Scientist: The target is an AraC effector-binding domain-containing protein: MEPEIKSKSVFTVVGMKYRGKNENNEVPQFWDKFVPRMNEIKHAVGPAYGVMDNYDEKSGEFDYVAGLEVDSTADIPKGMVSMDVPERTYAVFTCTLPTLFEAFQHAYKTWLPQSGYKRAEGPEFEFYDENFNPEDENSKMYIYIPVVKT

The starting binder is a nanobody: QVQLQESGGGLVQTGGSLRLSCKASGRTFSRYDMAWSRQAPGKQREFVASITSRYNRTYYSGSVKGRFTVSRDNAKETVYLQMNDLKPEDSAVYYCAAEEFPGREGGYDGYTYWGRGTQVTVSS

The two are predicted to dock like this:
Amino acid sequence: MEPEIKSKSVFTVVGMKYRGKNENNEVPQFWDKFVPRMNEIKHAVGPAYGVMDNYDEKSGEFDYVAGLEVDSTADIPKGMVSMDVPERTYAVFTCTLPTLFEAFQHAYKTWLPQSGYKRAEGPEFEFYDENFNPEDENSKMYIYIPVVKT
Amino acid sequence: QVQLQESGGGLVQTGGSLRLSCKASGRTFSRYDMAWSRQAPGKQREFVASITSRYNRTYYSGSVKGRFTVSRDNAKETVYLQMNDLKPEDSAVYYCAAEEFPGREGGYDGYTYWGRGTQVTVSS
């Protein structure tokens, strides 16, 4: 599947941060903690994100932020953080929750090597728009991989 | 260069379990996407499971999903394959493979470095 190449301006996510290795499938379980608290985010402007950043090569730890895009960082709920995601060009792939890891594998192992792009610095993320229904395994979601032309 | 050495193979009864290990040596292990493949006599080598260098994303072939678990320990420079509920059709030489993230431009079937393999035999 060919991705869409999109530019996306800087945006801010407010949500809960996980730091770890995901060795025990903690990231999906982390959403169970976040979902009940989503309504606490007063300046949310719609979409939900799972943002991955700050990978430590030695330990294998990374940050994962489950959050909502906001137009203001005023009134951040207790136990939540804000995160700025920088302006970047992204390769955007459509997938579903059951195929999420397959989509990342396709992006990095199949598409990227032949694409004329390389991975740019910055976070990559899962994007859940207003049409996403987690109870429907066929519901579309997206992954965004930062890229730069070689 | 990275060198890969598999271990943990052997003879096991149907329904049993084995844990394979693959020790890597050379360049920084944490930069490598790791995978397991297998080859039975007279068959083509087939993908089994993979785990990425970043974010520990795992991917499994349909034939092993739910029974096998791939994991990694960067401090020990080792990738593992936990194989549960083994079946005779799982009998094969199991190979460990590695490719440096983000990969080389013009990449290929995903993995540049391969180990020598370890035999797994599942008896009825």

How does it sit?

Colleague: Numbering each chain sequentially, CDR2 lays Tyr55 against target Met52, Phe62 and Glu124, while its Arg57 pairs with that glutamate. In CDR1, Arg31 and Asp33 form salt bridges with target Glu57 and Lys109. CDR3 rests on the target helix carrying Tyr108 and Lys109. All structures and binding changes here are computed, with no confirmation by measurement.

Scientist: Call the best design so far the reference. Binder Thr58 grazes target Phe101, and binder Phe101 lies against target Tyr108. Does Thr58→Ile + Phe101→Asp give better affinity?

Colleague: Yes, predicted affinity is better, and this becomes the reference. Both new residues only brush those partners. The pose shifts: binder Tyr55 gains a hydrogen bond to the backbone of target Met52, and binder Arg54 meets target Arg119, though binder Ser50 loses its bond to target Gln105. The repositioning may help, but neither change can be credited alone.

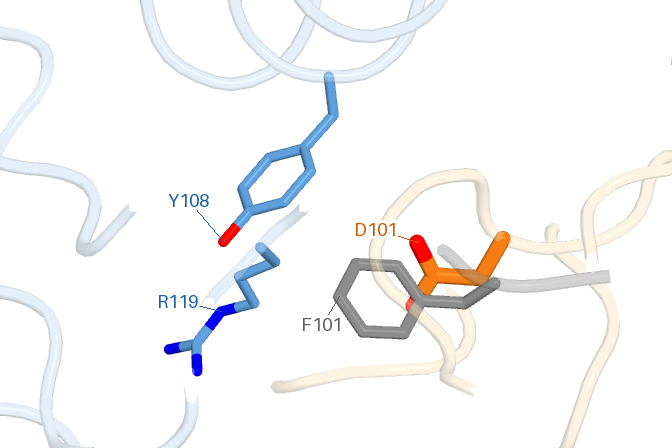
Phe101→Asp beside target Tyr108 and Arg119, with the old side chain gray, the new one orange and target residues blue. Dashes in these pictures mark polar contacts in a single prediction; only those that persist from model to model count as bonds in the text.

Scientist: Binder Tyr108, in CDR3, rests on target Pro113. Would Tyr108→Asn bind any differently?

Colleague: Yes, far more weakly in the prediction, with no reliable pose. Aromatic rings stack well against proline, and a small amide probably cannot substitute.

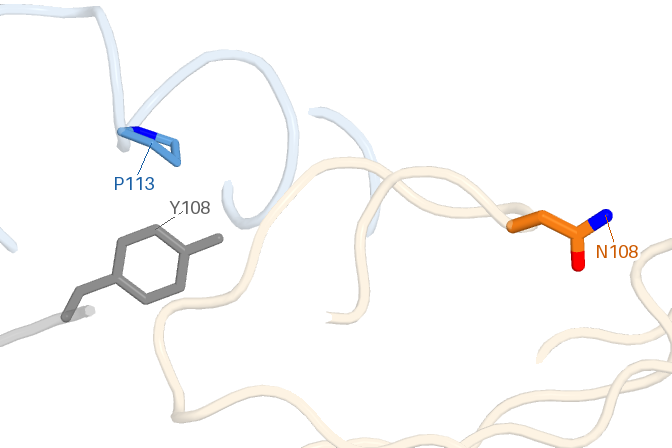
Tyr108→Asn overlaid on the reference pose, near target Pro113.

Scientist: Binder Tyr55 touches target Met52, Asp53, Tyr55, Phe62 and Glu124, besides making that backbone bond. Is Tyr55→Gly worth synthesizing for tighter binding?

Colleague: No, it is predicted to bind far worse, and its placement is uncertain. Glycine presumably leaves empty the space the ring fills.

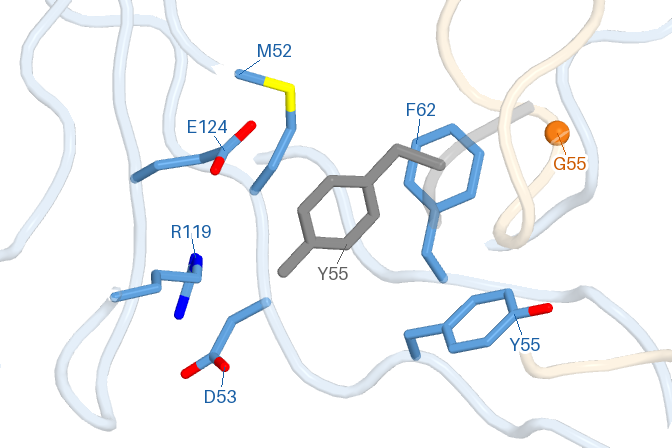
Tyr55→Gly overlaid on the reference pose, among target Met52, Asp53, Tyr55, Phe62, Arg119 and Glu124.

Scientist: In CDR1, Ser30 hydrogen-bonds to target Glu57. In CDR3, Gly103 skims target Tyr108, Leu112 and Arg119. Does binding survive Ser30→Tyr + Gly103→Phe intact?

Colleague: No, modelled binding weakens. The tyrosine touches target Glu57 without the hydrogen bond. The phenylalanine meets target Arg119, which binder Arg54 leaves, and binder Tyr55 loses its backbone bond. The added bulk may cost more than it gains, though either change could be responsible.

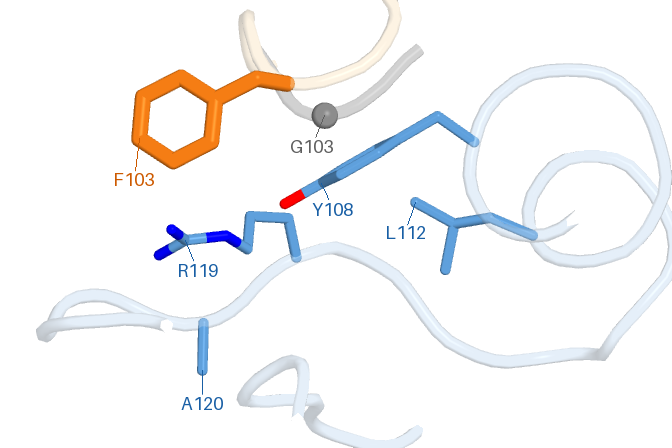
Gly103→Phe with target Tyr108, Leu112, Arg119 and Ala120.

Scientist: Binder Ser53 makes a backbone hydrogen bond to target Tyr55, and binder Asp101 brushes target Tyr108. Does Ser53→Asn + Asp101→Pro improve affinity?

Colleague: No, computed affinity is far poorer, and no convincing pose emerges. Proline might distort CDR3, or asparagine crowd CDR2; the contacts don't settle it.

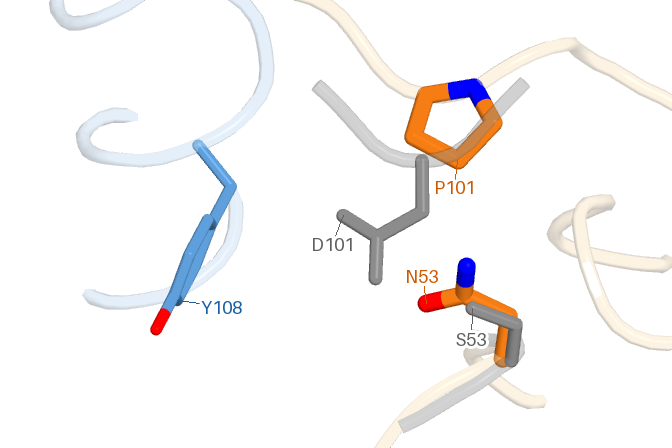
Ser53→Asn + Asp101→Pro, with target Tyr108.

Scientist: Binder Arg57 lies against target Phe101 and Phe104 and pairs with Glu124, which binder Tyr55 also touches. Would Tyr55→Asn + Arg57→His alter binding?

Colleague: Yes, it is expected to be far weaker, with no dependable pose. Asparagine lacks the ring, and histidine is shorter than arginine and mostly neutral, so both packing and charge pairing could suffer.

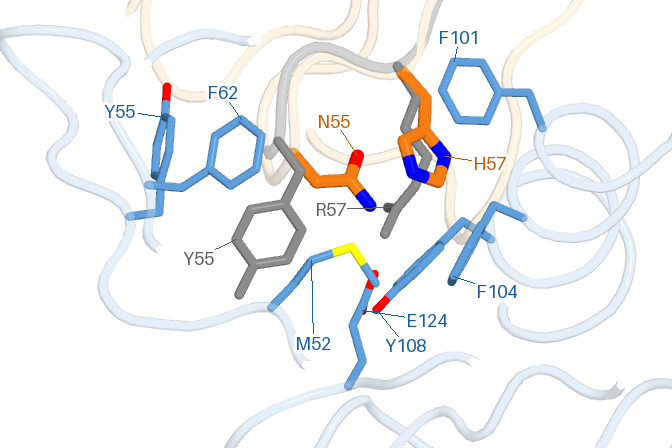
Tyr55→Asn + Arg57→His overlaid on the reference pose, with target residues including Met52, Phe62, Phe101, Phe104 and Glu124.

Scientist: Is Tyr55→Asn worth making alone, replacing just the ring against target Met52 and Phe62?

Colleague: No, predicted binding is again far worse and the pose unresolved, even with binder Arg57 kept. Together with glycine, this suggests the site needs a large ring, which a small hydrogen-bonding group cannot replace.

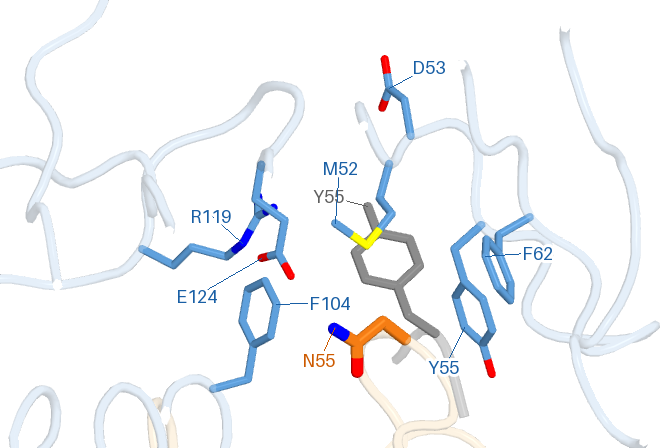
Tyr55→Asn overlaid on the reference pose, with target residues including Met52, Asp53, Tyr55, Phe62 and Glu124.

Scientist: Next door, binder Asn56 hydrogen-bonds to the backbone of target Lys21 and Gly60. Does binding withstand Asn56→Leu?

Colleague: No, it weakens sharply in the model. Leucine settles against target Glu23. Binder Arg31 gains a salt bridge to target Glu57, while binder Ser30 lets go of it. Leucine's side chain cannot hydrogen-bond, so it probably releases a tie between CDR2 and two target loops.

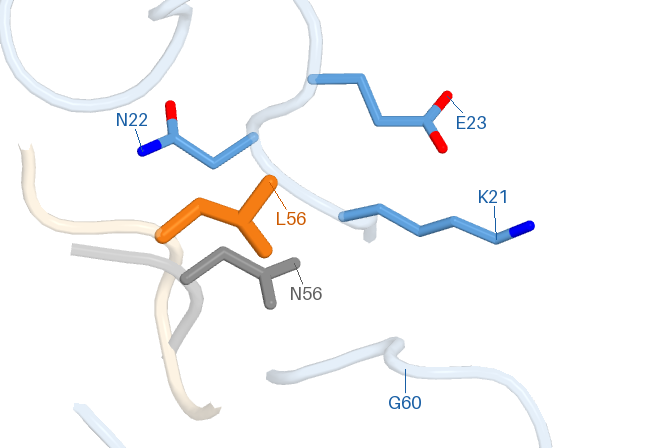
Asn56→Leu with target Lys21, Asn22, Glu23 and Gly60.

Scientist: Also in CDR2, Tyr59 touches and hydrogen-bonds to target Glu102, while binder Arg57 spans the two phenylalanines and target Glu124. Does Arg57→Lys + Tyr59→Ile give better affinity?

Colleague: No, predicted affinity is much poorer, without a trustworthy pose. Lysine keeps the charge but lacks arginine's flat guanidinium, and isoleucine gives up a hydrogen bond. This pair alone cannot separate the two.

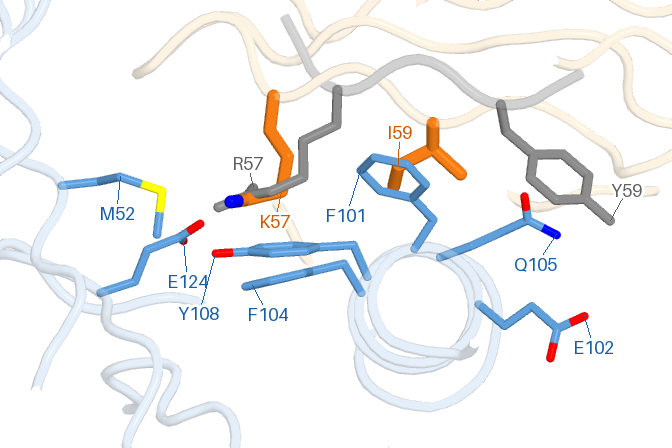
Arg57→Lys + Tyr59→Ile, with target residues including Phe101, Glu102, Phe104, Gln105 and Glu124.

Scientist: Binder Asp33 forms a salt bridge with target Lys109. Would Asp33→Ala make any difference?

Colleague: Yes, computed binding is far weaker, and the binder cannot be placed with confidence. That charge pair likely anchors CDR1 to the helix.

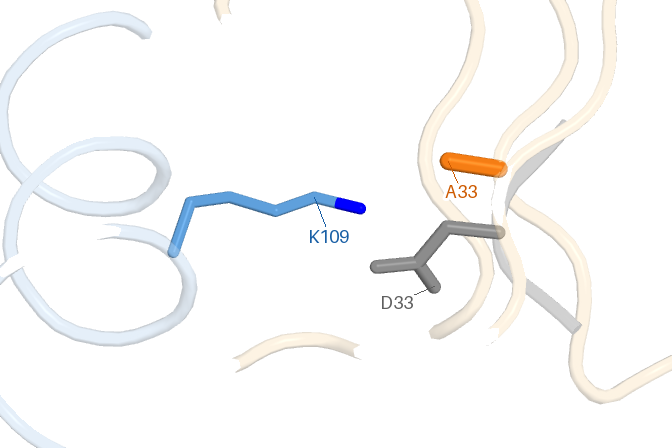
Asp33→Ala with target Lys109.

Scientist: In CDR3, Pro102 nestles against target Tyr108, Lys109 and Pro113. Is Pro102→Val worth synthesizing?

Colleague: No, it is expected to bind much worse, with no clear pose. Valine is nonpolar and similar in size, so proline's ring shape or backbone restraint probably matters.

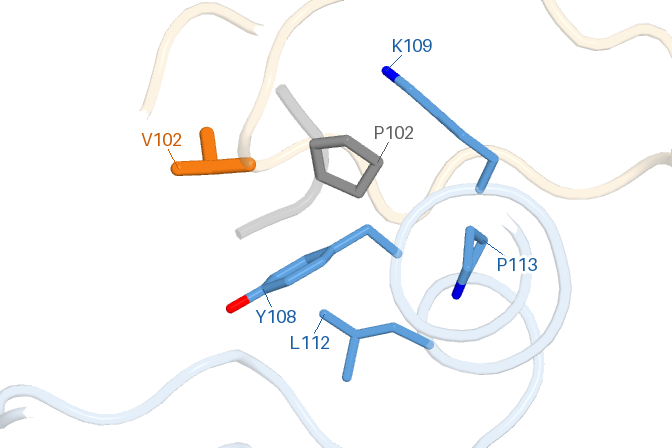
Pro102→Val with target Tyr108, Lys109, Leu112 and Pro113.

Scientist: Does binding survive Pro102→Leu, with a longer side chain at that same patch?

Colleague: No, predicted binding falls steeply here too, and the pose is uncertain. Extra nonpolar surface apparently cannot make up for proline's geometry.

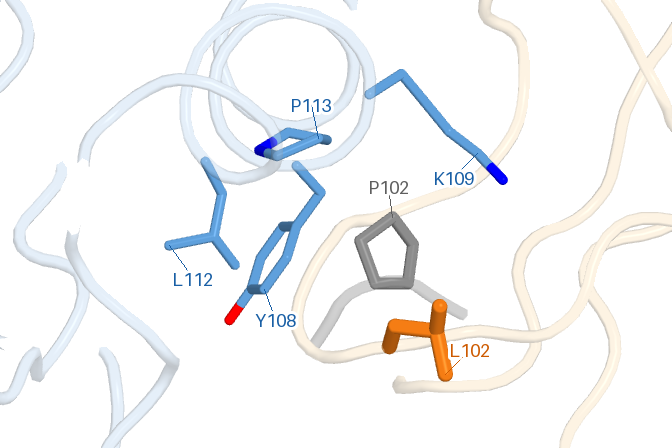
Pro102→Leu overlaid on the reference pose, with target Tyr108, Lys109, Leu112 and Pro113.

Scientist: Take binder Arg57, bridging to target Glu124, and binder Gly103, grazing target Arg119. Does Arg57→Leu + Gly103→Arg improve affinity?

Colleague: No, modelled affinity is far poorer, with no reliable placement. Leucine cannot form the salt bridge, and the new arginine may be repelled by target Arg119. Either could account for it.

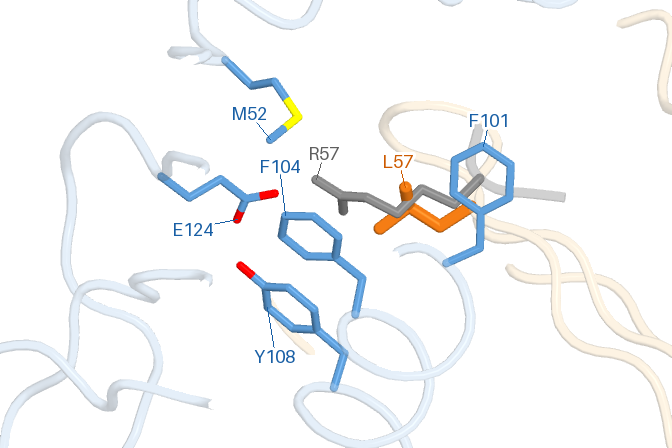
Arg57→Leu with target Met52, Phe101, Phe104, Tyr108 and Glu124.

Scientist: Would Tyr59→Ile alone, giving up the hydrogen bond to target Glu102, bind differently from the reference?

Colleague: Yes, far more strongly in the prediction, and it becomes the reference. Isoleucine fits against target Phe101, Glu102 and Gln105. Binder Arg54 gains contact with target Tyr55, and binder Arg72 a backbone hydrogen bond to target Lys21, though binder Tyr55 loses its bond to target Met52. A compact, branched side chain seems to suit this helix face. That also points to Arg57→Lys as the liability in the earlier pair.

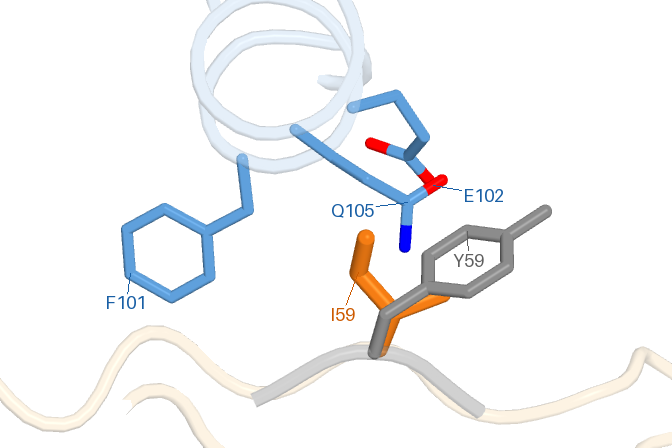
Tyr59→Ile with target Phe101, Glu102 and Gln105.

Scientist: Target Glu57 takes a hydrogen bond from binder Ser30 and a salt bridge from Arg104 in CDR3. Is Ser30→Gly + Arg104→Tyr worth synthesizing?

Colleague: Yes, likely worth it: predicted binding improves, making this the reference. The glycine's backbone hydrogen-bonds to target Tyr55. The tyrosine lies against target Glu57 and hydrogen-bonds to it, while binder Arg31 takes over the salt bridge. Binder Tyr108 loses its packing with target Pro113. The partners around this target loop may simply fit better, but neither change is isolated.

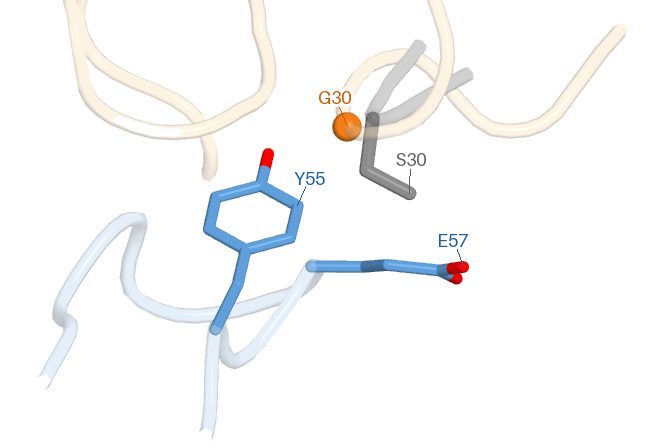
Ser30→Gly with target Tyr55 and Glu57.

Scientist: Which design is best overall?

Colleague: This one, carrying Ser30→Gly + Thr58→Ile + Tyr59→Ile + Phe101→Asp + Arg104→Tyr. It is predicted to bind far better than the start, with a confidently modelled interface: QVQLQESGGGLVQTGGSLRLSCKASGRTFGRYDMAWSRQAPGKQREFVASITSRYNRIIYSGSVKGRFTVSRDNAKETVYLQMNDLKPEDSAVYYCAAEEDPGYEGGYDGYTYWGRGTQVTVSS

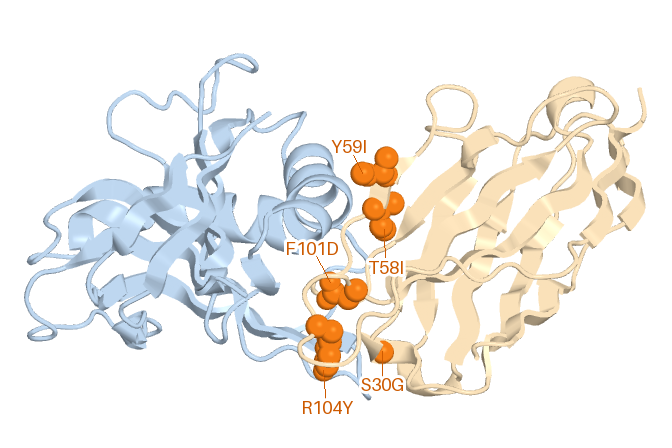
The final complex, with the target pale blue, the binder pale orange and side chains that differ from the start as orange spheres.

Scientist: So what does this target want from a binder?

Colleague: The predictions favor a CDR2 core: the ring of Tyr55 against target Met52 and Phe62, the amide of Asn56 on target loop backbone, and Arg57 combining aromatic packing with a salt bridge to target Glu124. Compact, nonpolar Ile59 gives the binder its clearest single gain.

At the helix around target Lys109, they favor the binder's acidic Asp33 and rigid Pro102. Binder Tyr108 is preferred over asparagine, although its proline contact does not persist. At the loop around target Glu57, they favor binder Gly30 and Tyr104 together, with Arg31 supplying the charge.

They argue against shrinking binder Tyr55, making Asp33 or Asn56 nonpolar, trading Pro102 for an open-chain hydrophobic residue and, on evidence from paired changes, replacing Arg57 even with lysine.